The target was a tRNA (guanine(46)-N(7))-methyltransferase from Nitrososphaerota, possibly a single domain of the enzyme. Its binding site comprised a proline-rich loop near the N-terminus, the face of a nearby helix, and neighbouring loops and strands.

Target sequence: MRKKIPFVPSPHDVVEKMLSIADPKPDELLIDLGSGDGRIVISAAKDYRCRSLGVEIEDTLIDHSMRRVQRLGLKNVKIVKADLYRFDPSNADIVTLYLLPETLRALKPKLLNLKRGARIICHDYKMPGLEPDEIYVVKSRTTGRNHLIYLYEID

The starting design was a 69-residue minibinder that met this site with two helices.

Starting sequence: QLSPEDKESEKPYREFVIKTYREIILNKSDSPEIINQKRMAFDHLGILKEEDPELAEIALAQIEKLKNQ

Modelled complex:
Amino acid sequence: MRKKIPFVPSPHDVVEKMLSIADPKPDELLIDLGSGDGRIVISAAKDYRCRSLGVEIEDTLIDHSMRRVQRLGLKNVKIVKADLYRFDPSNADIVTLYLLPETLRALKPKLLNLKRGARIICHDYKMPGLEPDEIYVVKSRTTGRNHLIYLYEID
Amino acid sequence: QLSPEDKESEKPYREFVIKTYREIILNKSDSPEIINQKRMAFDHLGILKEEDPELAEIALAQIEKLKNQ
């Protein structure tokens, strides 16, 4: 039985940097695996006008995220209740992750089979055994520390 | 600012936040993961102050100590 992962979101300024690196286009789909309060999928849809999909298993976070999407009038955001280990992200143009290395290792085969041109953006933790294409540093005003962002491009 | 109706519908989320960050703030570990989790308490400080002011004071003291390091 896997340990419960606490709700610890990416800080808003780190989210802004992750999205600037991903540069989602309006015809693209961003999937956030473990979407929490929805901050990444909401910002992507609102600021970049792409489609976005949050994958989350905790009902309280799903309900909160969906209420935020509704209040903002966003029609290009969906939240789905699913186990991220079992979810199929293959139609994504962009996948965002803030997950521990053991989870990243489990997801790696699916992520490496994303379509040509897809980008993977990891917060703080890189995929084990794979060198990122780019590494970025952002100092967060929320946490007062440097955060790492790893970019992986498919093909 | 939430309306009274929205504030009532958000009670489960606010309780989830309080439960989650009580465990984090009171954790005595110095591991980098726990310290990072404590830093994120700042993102939720508004909810903490309203729902559990004593816990919010503990969180503020920890966050200020971390910033001075």

All structures, and every gain, loss or tie described here, were computed rather than measured. Each candidate was made from and compared with the template, the best design up to that point.

## Candidate 1

Thr20→Phe, in the binder's first helix, was predicted to bind worse. The threonine had only grazed the target's Phe7, and the candidate could not be placed reliably, perhaps because there was little room for a ring.

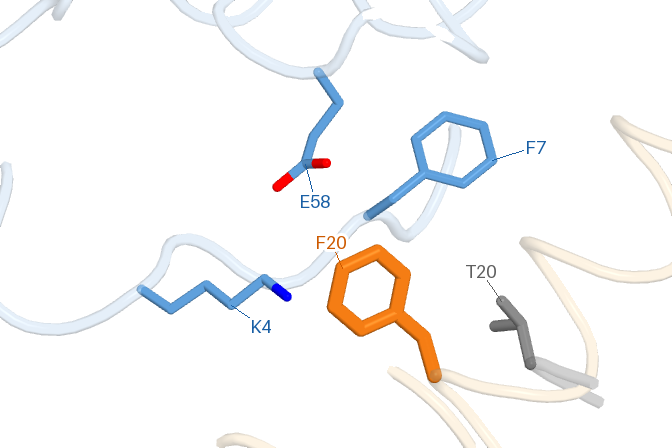
Thr20→Phe near the target's Lys4, Phe7 and Glu58, with the old side chain gray, the new one orange and target residues blue, as in all close-ups. Here and below, any dashes link polar atoms that lie close in one sampled model; the text follows the consensus of the predictions, so the two can differ.

## Candidate 2

Together, Tyr13→Gln and Asp43→Phe gave far worse predicted binding. In the first helix, Tyr13 had rested against the target's Leu61 and His64; in the second, Asp43 had formed a salt bridge with the target's Arg39. No dependable pose emerged, and this pairing could not separate the two effects.

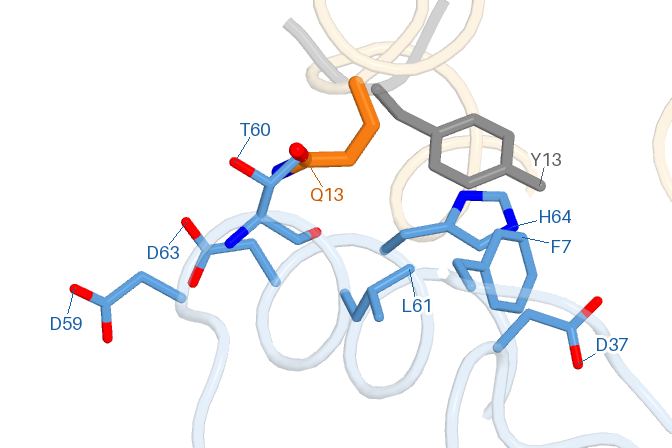
Tyr13→Gln, laid onto the template's pose, near the target's Phe7, Leu61 and His64.

## Candidate 3

With Met40→Phe, in the second helix, the design was predicted to bind worse. Methionine had lain along the target's Val8, Pro9 and Pro11. The new pose was uncertain, but a rigid ring may follow this loop less readily than a flexible chain.

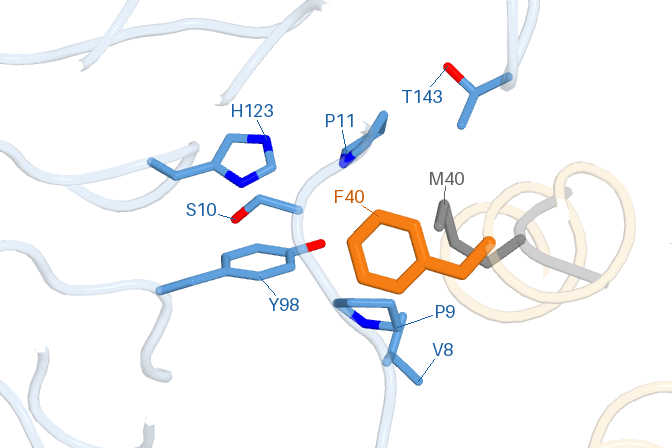
Met40→Phe, laid onto the template's pose, near the target's Val8, Pro9 and Pro11.

## Candidate 4

Asp43→Val left predicted binding about the same, and was not kept. The salt bridge to the target's Arg39 gave way to nonpolar contact with its Pro9. The binder's Met40 also reached the target's Tyr98 and His147 while other contacts lapsed, so gains and losses may have cancelled.

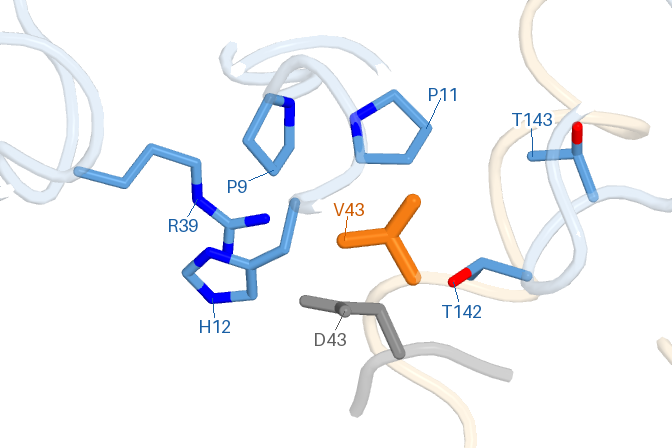
Asp43→Val near the target's Pro9, Pro11 and Arg39.

## Candidate 5

The candidate carrying Met40→Leu and Asp43→Trp was predicted to bind worse, with no reliable pose. Branched leucine may have fitted the target's proline-rich loop poorly, or tryptophan may have been too bulky for the former salt-bridge site; neither was tested alone.

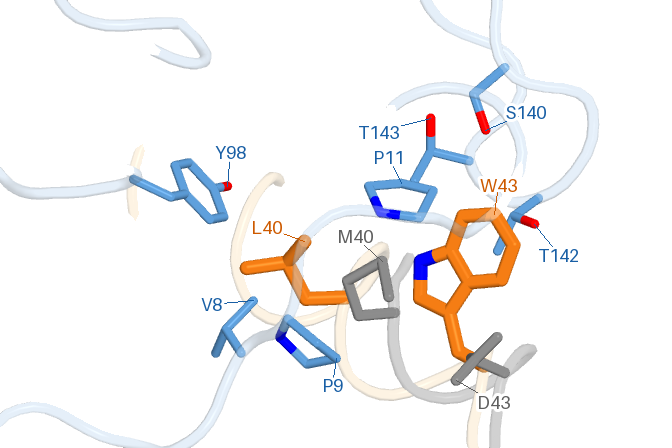
Met40→Leu and Asp43→Trp, laid onto the template's pose, near the target's Val8, Pro9, Pro11 and Thr143.

## Candidate 6

Tyr13→Gln alone was predicted to bind far worse, and its placement was again uncertain. This change was therefore enough to account for the decline in candidate 2. Polar glutamine presumably could not replace the broad ring against the target's Leu61 and His64.

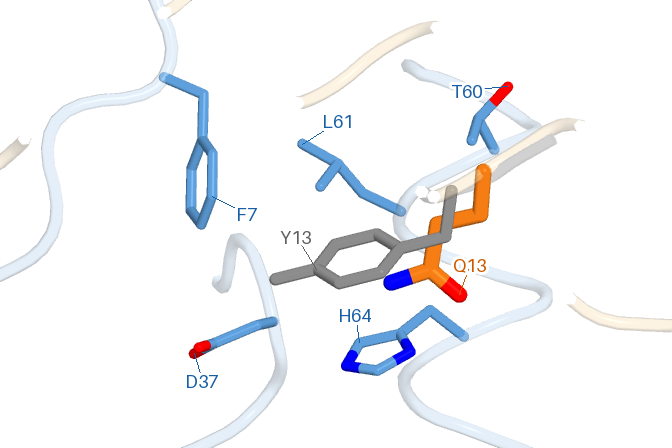
Tyr13→Gln, laid onto the template's pose, near the target's Phe7, Leu61 and His64.

## Candidate 7

Predicted binding was essentially unchanged by Gln37→Met, in the second helix. Glutamine had touched the target's Val8, whereas methionine met its Pro6 and Leu100. Exchanging one nonpolar surface for another brought no evident advantage, and the starting design remained the template.

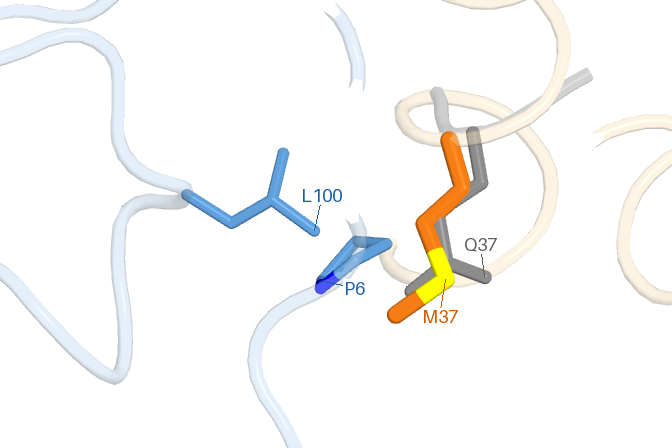
Gln37→Met near the target's Pro6 and Leu100, with the old binder laid onto the new pose.

## Candidate 8

Glu10→Tyr, in the first helix, was predicted to bind far better and became the template. Glutamate's hydrogen bond to the target's His64 and salt bridge to its Arg67 were replaced by ring packing on His64. The pose shifted: the binder's Tyr13 gained contacts with the target's Phe7 and Asp37, while the binder's Asn36 lost hydrogen bonds to the target's Tyr98 and Arg145. The benefit may have owed as much to this reseating as to the ring itself.

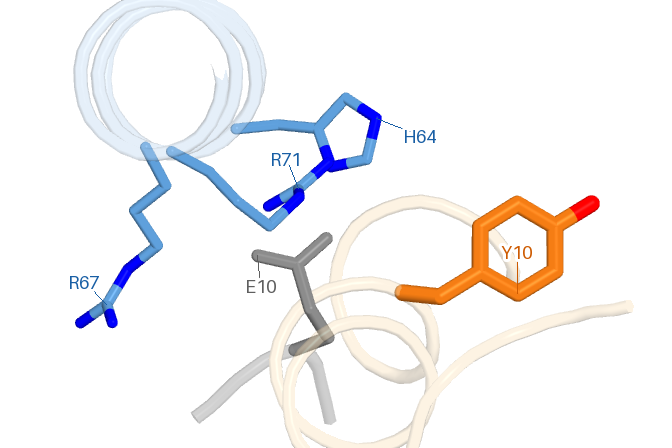
Glu10→Tyr near the target's His64, Arg67 and Arg71.

## Candidate 9

Combining Asn36→Arg and His44→Tyr in the second helix made predicted binding far worse. Arginine kept asparagine's contact with the target's Tyr125 but exchanged Leu100 for Pro101. Tyrosine kept histidine's packing and backbone hydrogen bond at the target's Pro9 and took up Val8, which the binder's Tyr21 lost. These modest differences did not explain so large a decline.

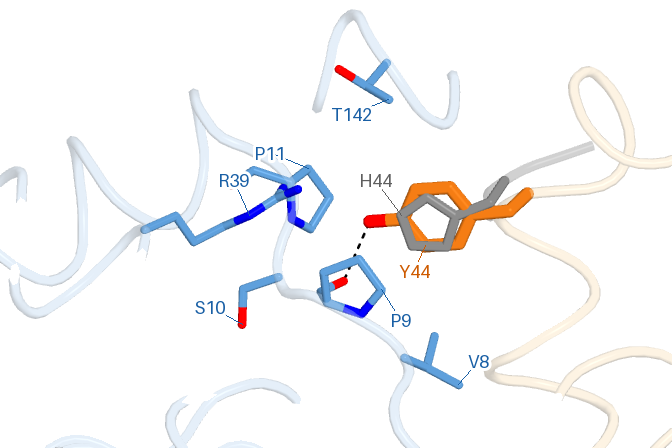
His44→Tyr near the target's Val8, Pro9 and Pro11.

## Candidate 10

Asn36→Leu was predicted to bind about as well as the template, and was not adopted. Leucine retained the target's Leu100 and Tyr125 and added Pro101, suggesting that a nonpolar side chain was tolerated here but offered little.

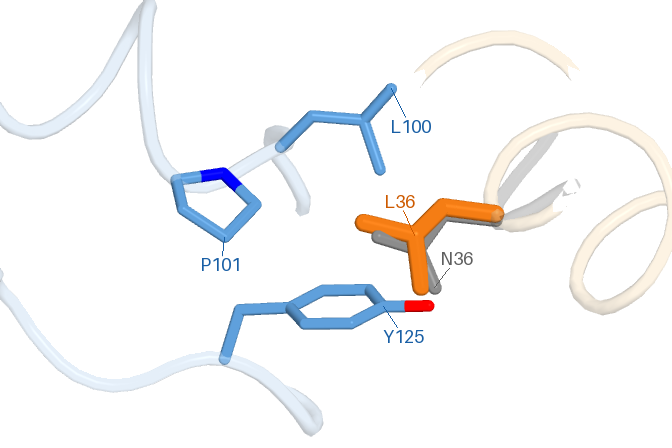
Asn36→Leu near the target's Leu100, Pro101 and Tyr125.

## Candidate 11

A design with Asp6→Phe and Gln37→Phe was predicted to bind far worse. It took a different pose. Binder position 6, in the first helix, left a salt bridge with the target's Arg71 for its Ile57, Asp83 and Tyr85, while position 37 moved from the target's Pro6 and Leu100 to Pro9, Pro11 and Thr142. Either ring might have encouraged this rearrangement.

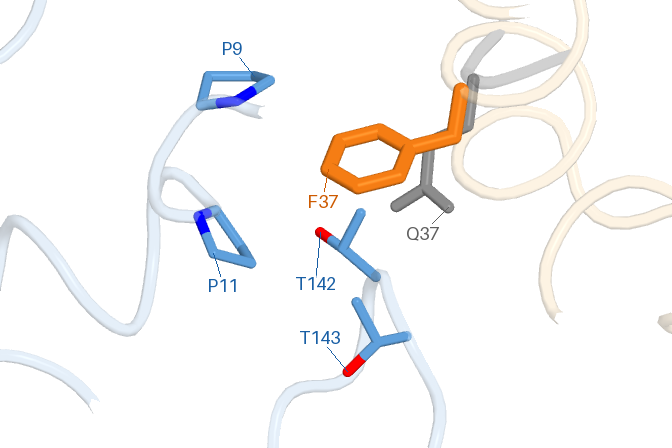
Gln37→Phe near the target's Pro9, Pro11 and Thr142, with the old binder laid onto the new pose.

## Candidate 12

After Phe16→Asn, in the first helix, predicted binding was far worse. The ring had spanned the target's Phe7, Glu58, Thr60 and Leu61. A small polar amide probably could not cover this patch, and no trustworthy pose was found.

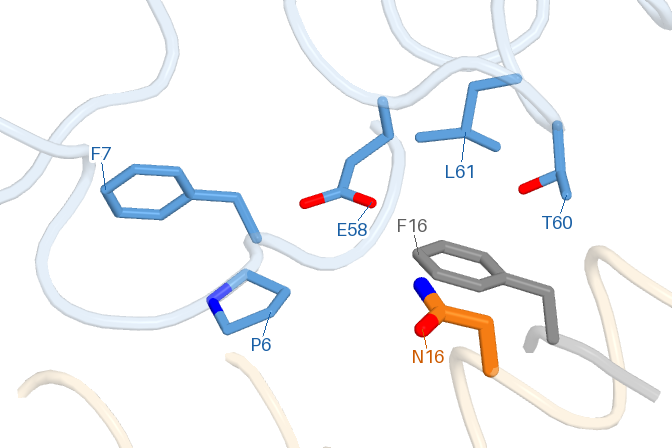
Phe16→Asn near the target's Phe7, Glu58, Thr60 and Leu61.

## Candidate 13

Phe16→Ala with Glu33→Tyr was predicted to bind far worse and lacked a reliable pose. Alanine removed most of the bulk facing the target's Thr60 and Leu61, while tyrosine, in the second helix, removed the charge paired with its Lys3. Both could have contributed.

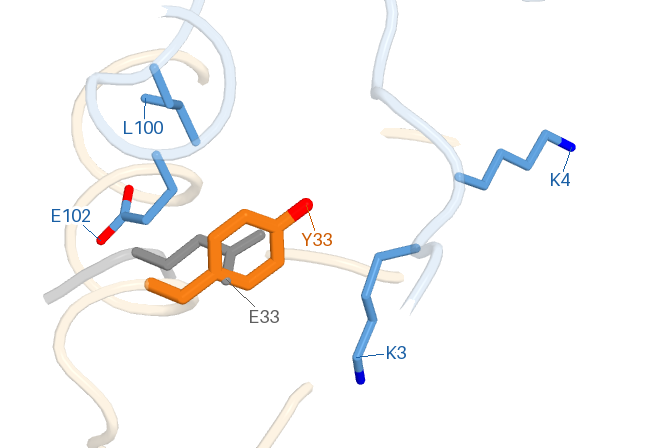
Glu33→Tyr near the target's Lys3, Leu100 and Glu102.

## Candidate 14

Glu33→Asn made no appreciable difference to predicted binding, and was not retained. A hydrogen bond to the target's Glu102 replaced the salt bridge to its Lys3, so one polar contact apparently could stand in for another.

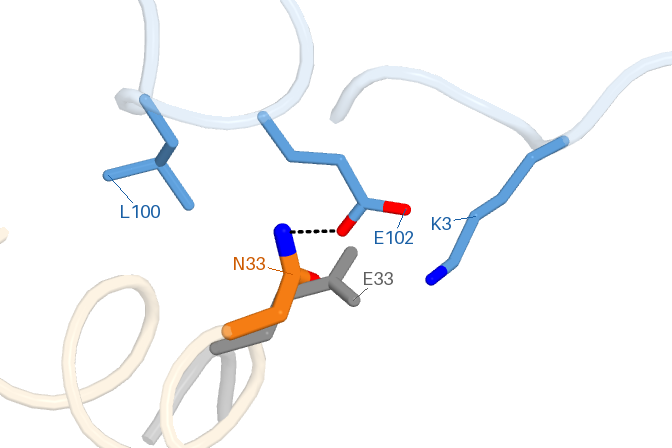
Glu33→Asn near the target's Lys3, Leu100 and Glu102.

## Candidate 15

The first-helix pair Ser9→Thr and Phe16→Ile was predicted to bind far worse, leaving the pose unresolved. Serine had merely brushed the target's Arg67, whereas phenylalanine had packed broadly around its Thr60 and Leu61. Both replacements branch close to the backbone, which helices tend to disfavor, but neither change was isolated.

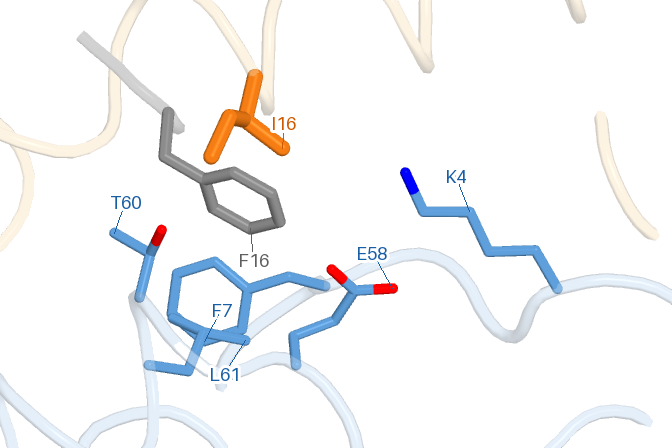
Phe16→Ile near the target's Phe7, Glu58, Thr60 and Leu61.

## Candidate 16

Gln37→Tyr was predicted to bind better, and joined Tyr10 in the template. Like glutamine, tyrosine lay against the target's Pro6 and Leu100, and its flat ring plausibly covered them more fully. The binder's Asn36 gained a hydrogen bond to the target's Tyr125, although the binder's Tyr13 lost its bond to the target's Asp37.

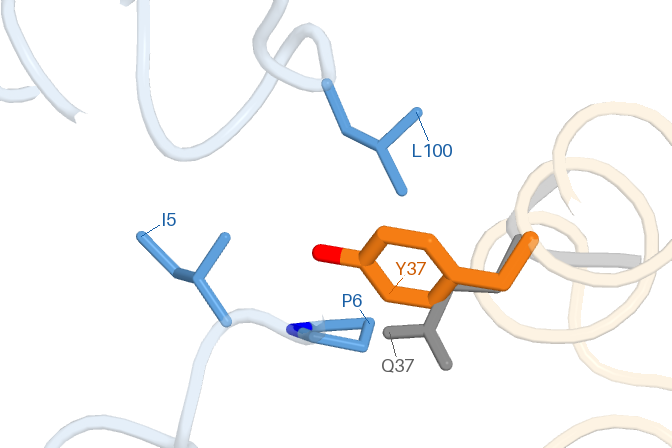
Gln37→Tyr near the target's Ile5, Pro6 and Leu100.

## Candidate 17

On its own, Glu33→Tyr was predicted to bind worse. The ring touched the target's Lys3 and Leu100, as glutamate had, but could not form the salt bridge to Lys3. Since asparagine had been tolerated, the cost probably came from losing a polar contact without replacement, or from added bulk.

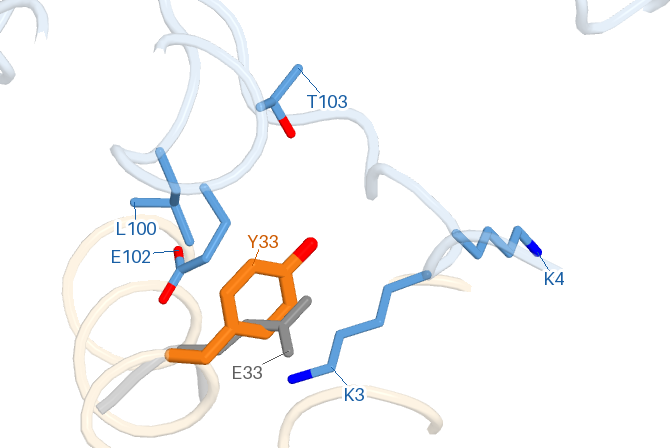
Glu33→Tyr near the target's Lys3, Leu100 and Glu102.

## Candidate 18

With Tyr10→Glu and Phe16→Leu, the design was predicted to bind better, and both changes were kept. Glutamate gave up tyrosine's packing on the target's His64 and hydrogen bond to Arg71, restoring the original bonds to His64 and Arg67. Leucine held the target's Thr60 and Leu61 without reaching Phe7 or Glu58. The backbone of the binder's Ser9 gained a hydrogen bond to the target's Arg67, while the binder's Asp6 lost its salt bridge. Neither change could be credited separately, but the advantage of Tyr10 evidently need not hold in every background.

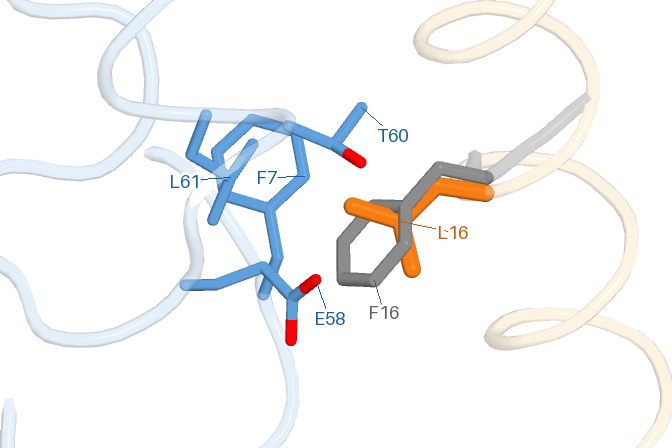
Phe16→Leu near the target's Phe7, Glu58, Thr60 and Leu61.

## The resulting design

Candidate 18 was the best overall. It differed from the start only by Phe16→Leu and Gln37→Tyr, yet was predicted to bind far better, with a confidently modelled interface.

Final sequence: QLSPEDKESEKPYRELVIKTYREIILNKSDSPEIINYKRMAFDHLGILKEEDPELAEIALAQIEKLKNQ

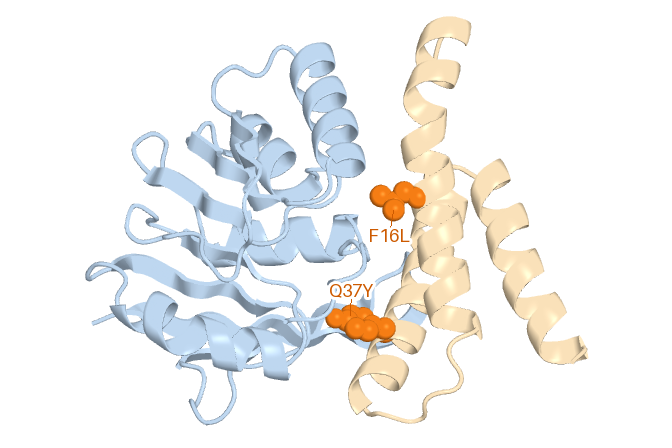
The final complex, with the target pale blue, the binder pale orange and side chains differing from the start as orange spheres.

On the binder's first helix, the predictions favored an aromatic residue at position 13, against the target's Phe7, Leu61 and His64, and a sizeable hydrophobic one at 16, leucine or phenylalanine, over its Thr60 and Leu61. Position 10, facing the target's His64, suited tyrosine or glutamate depending on context.

On the second helix, they favored tyrosine at 37 against the target's Pro6 and Leu100, flexible methionine at 40 among its Val8, Tyr98, Leu100 and Tyr125, and a polar partner at 33 for its Lys3 or Glu102. Binder positions 36 and 43 tolerated leucine and valine, respectively, without benefit.

The predictions argued against glutamine at binder position 13, asparagine at 16, phenylalanine at 20 or 40, and tyrosine at 33. Added aromatic bulk helped in predicted binding only at particular sites, and was best avoided where a small, flexible or polar side chain already fitted.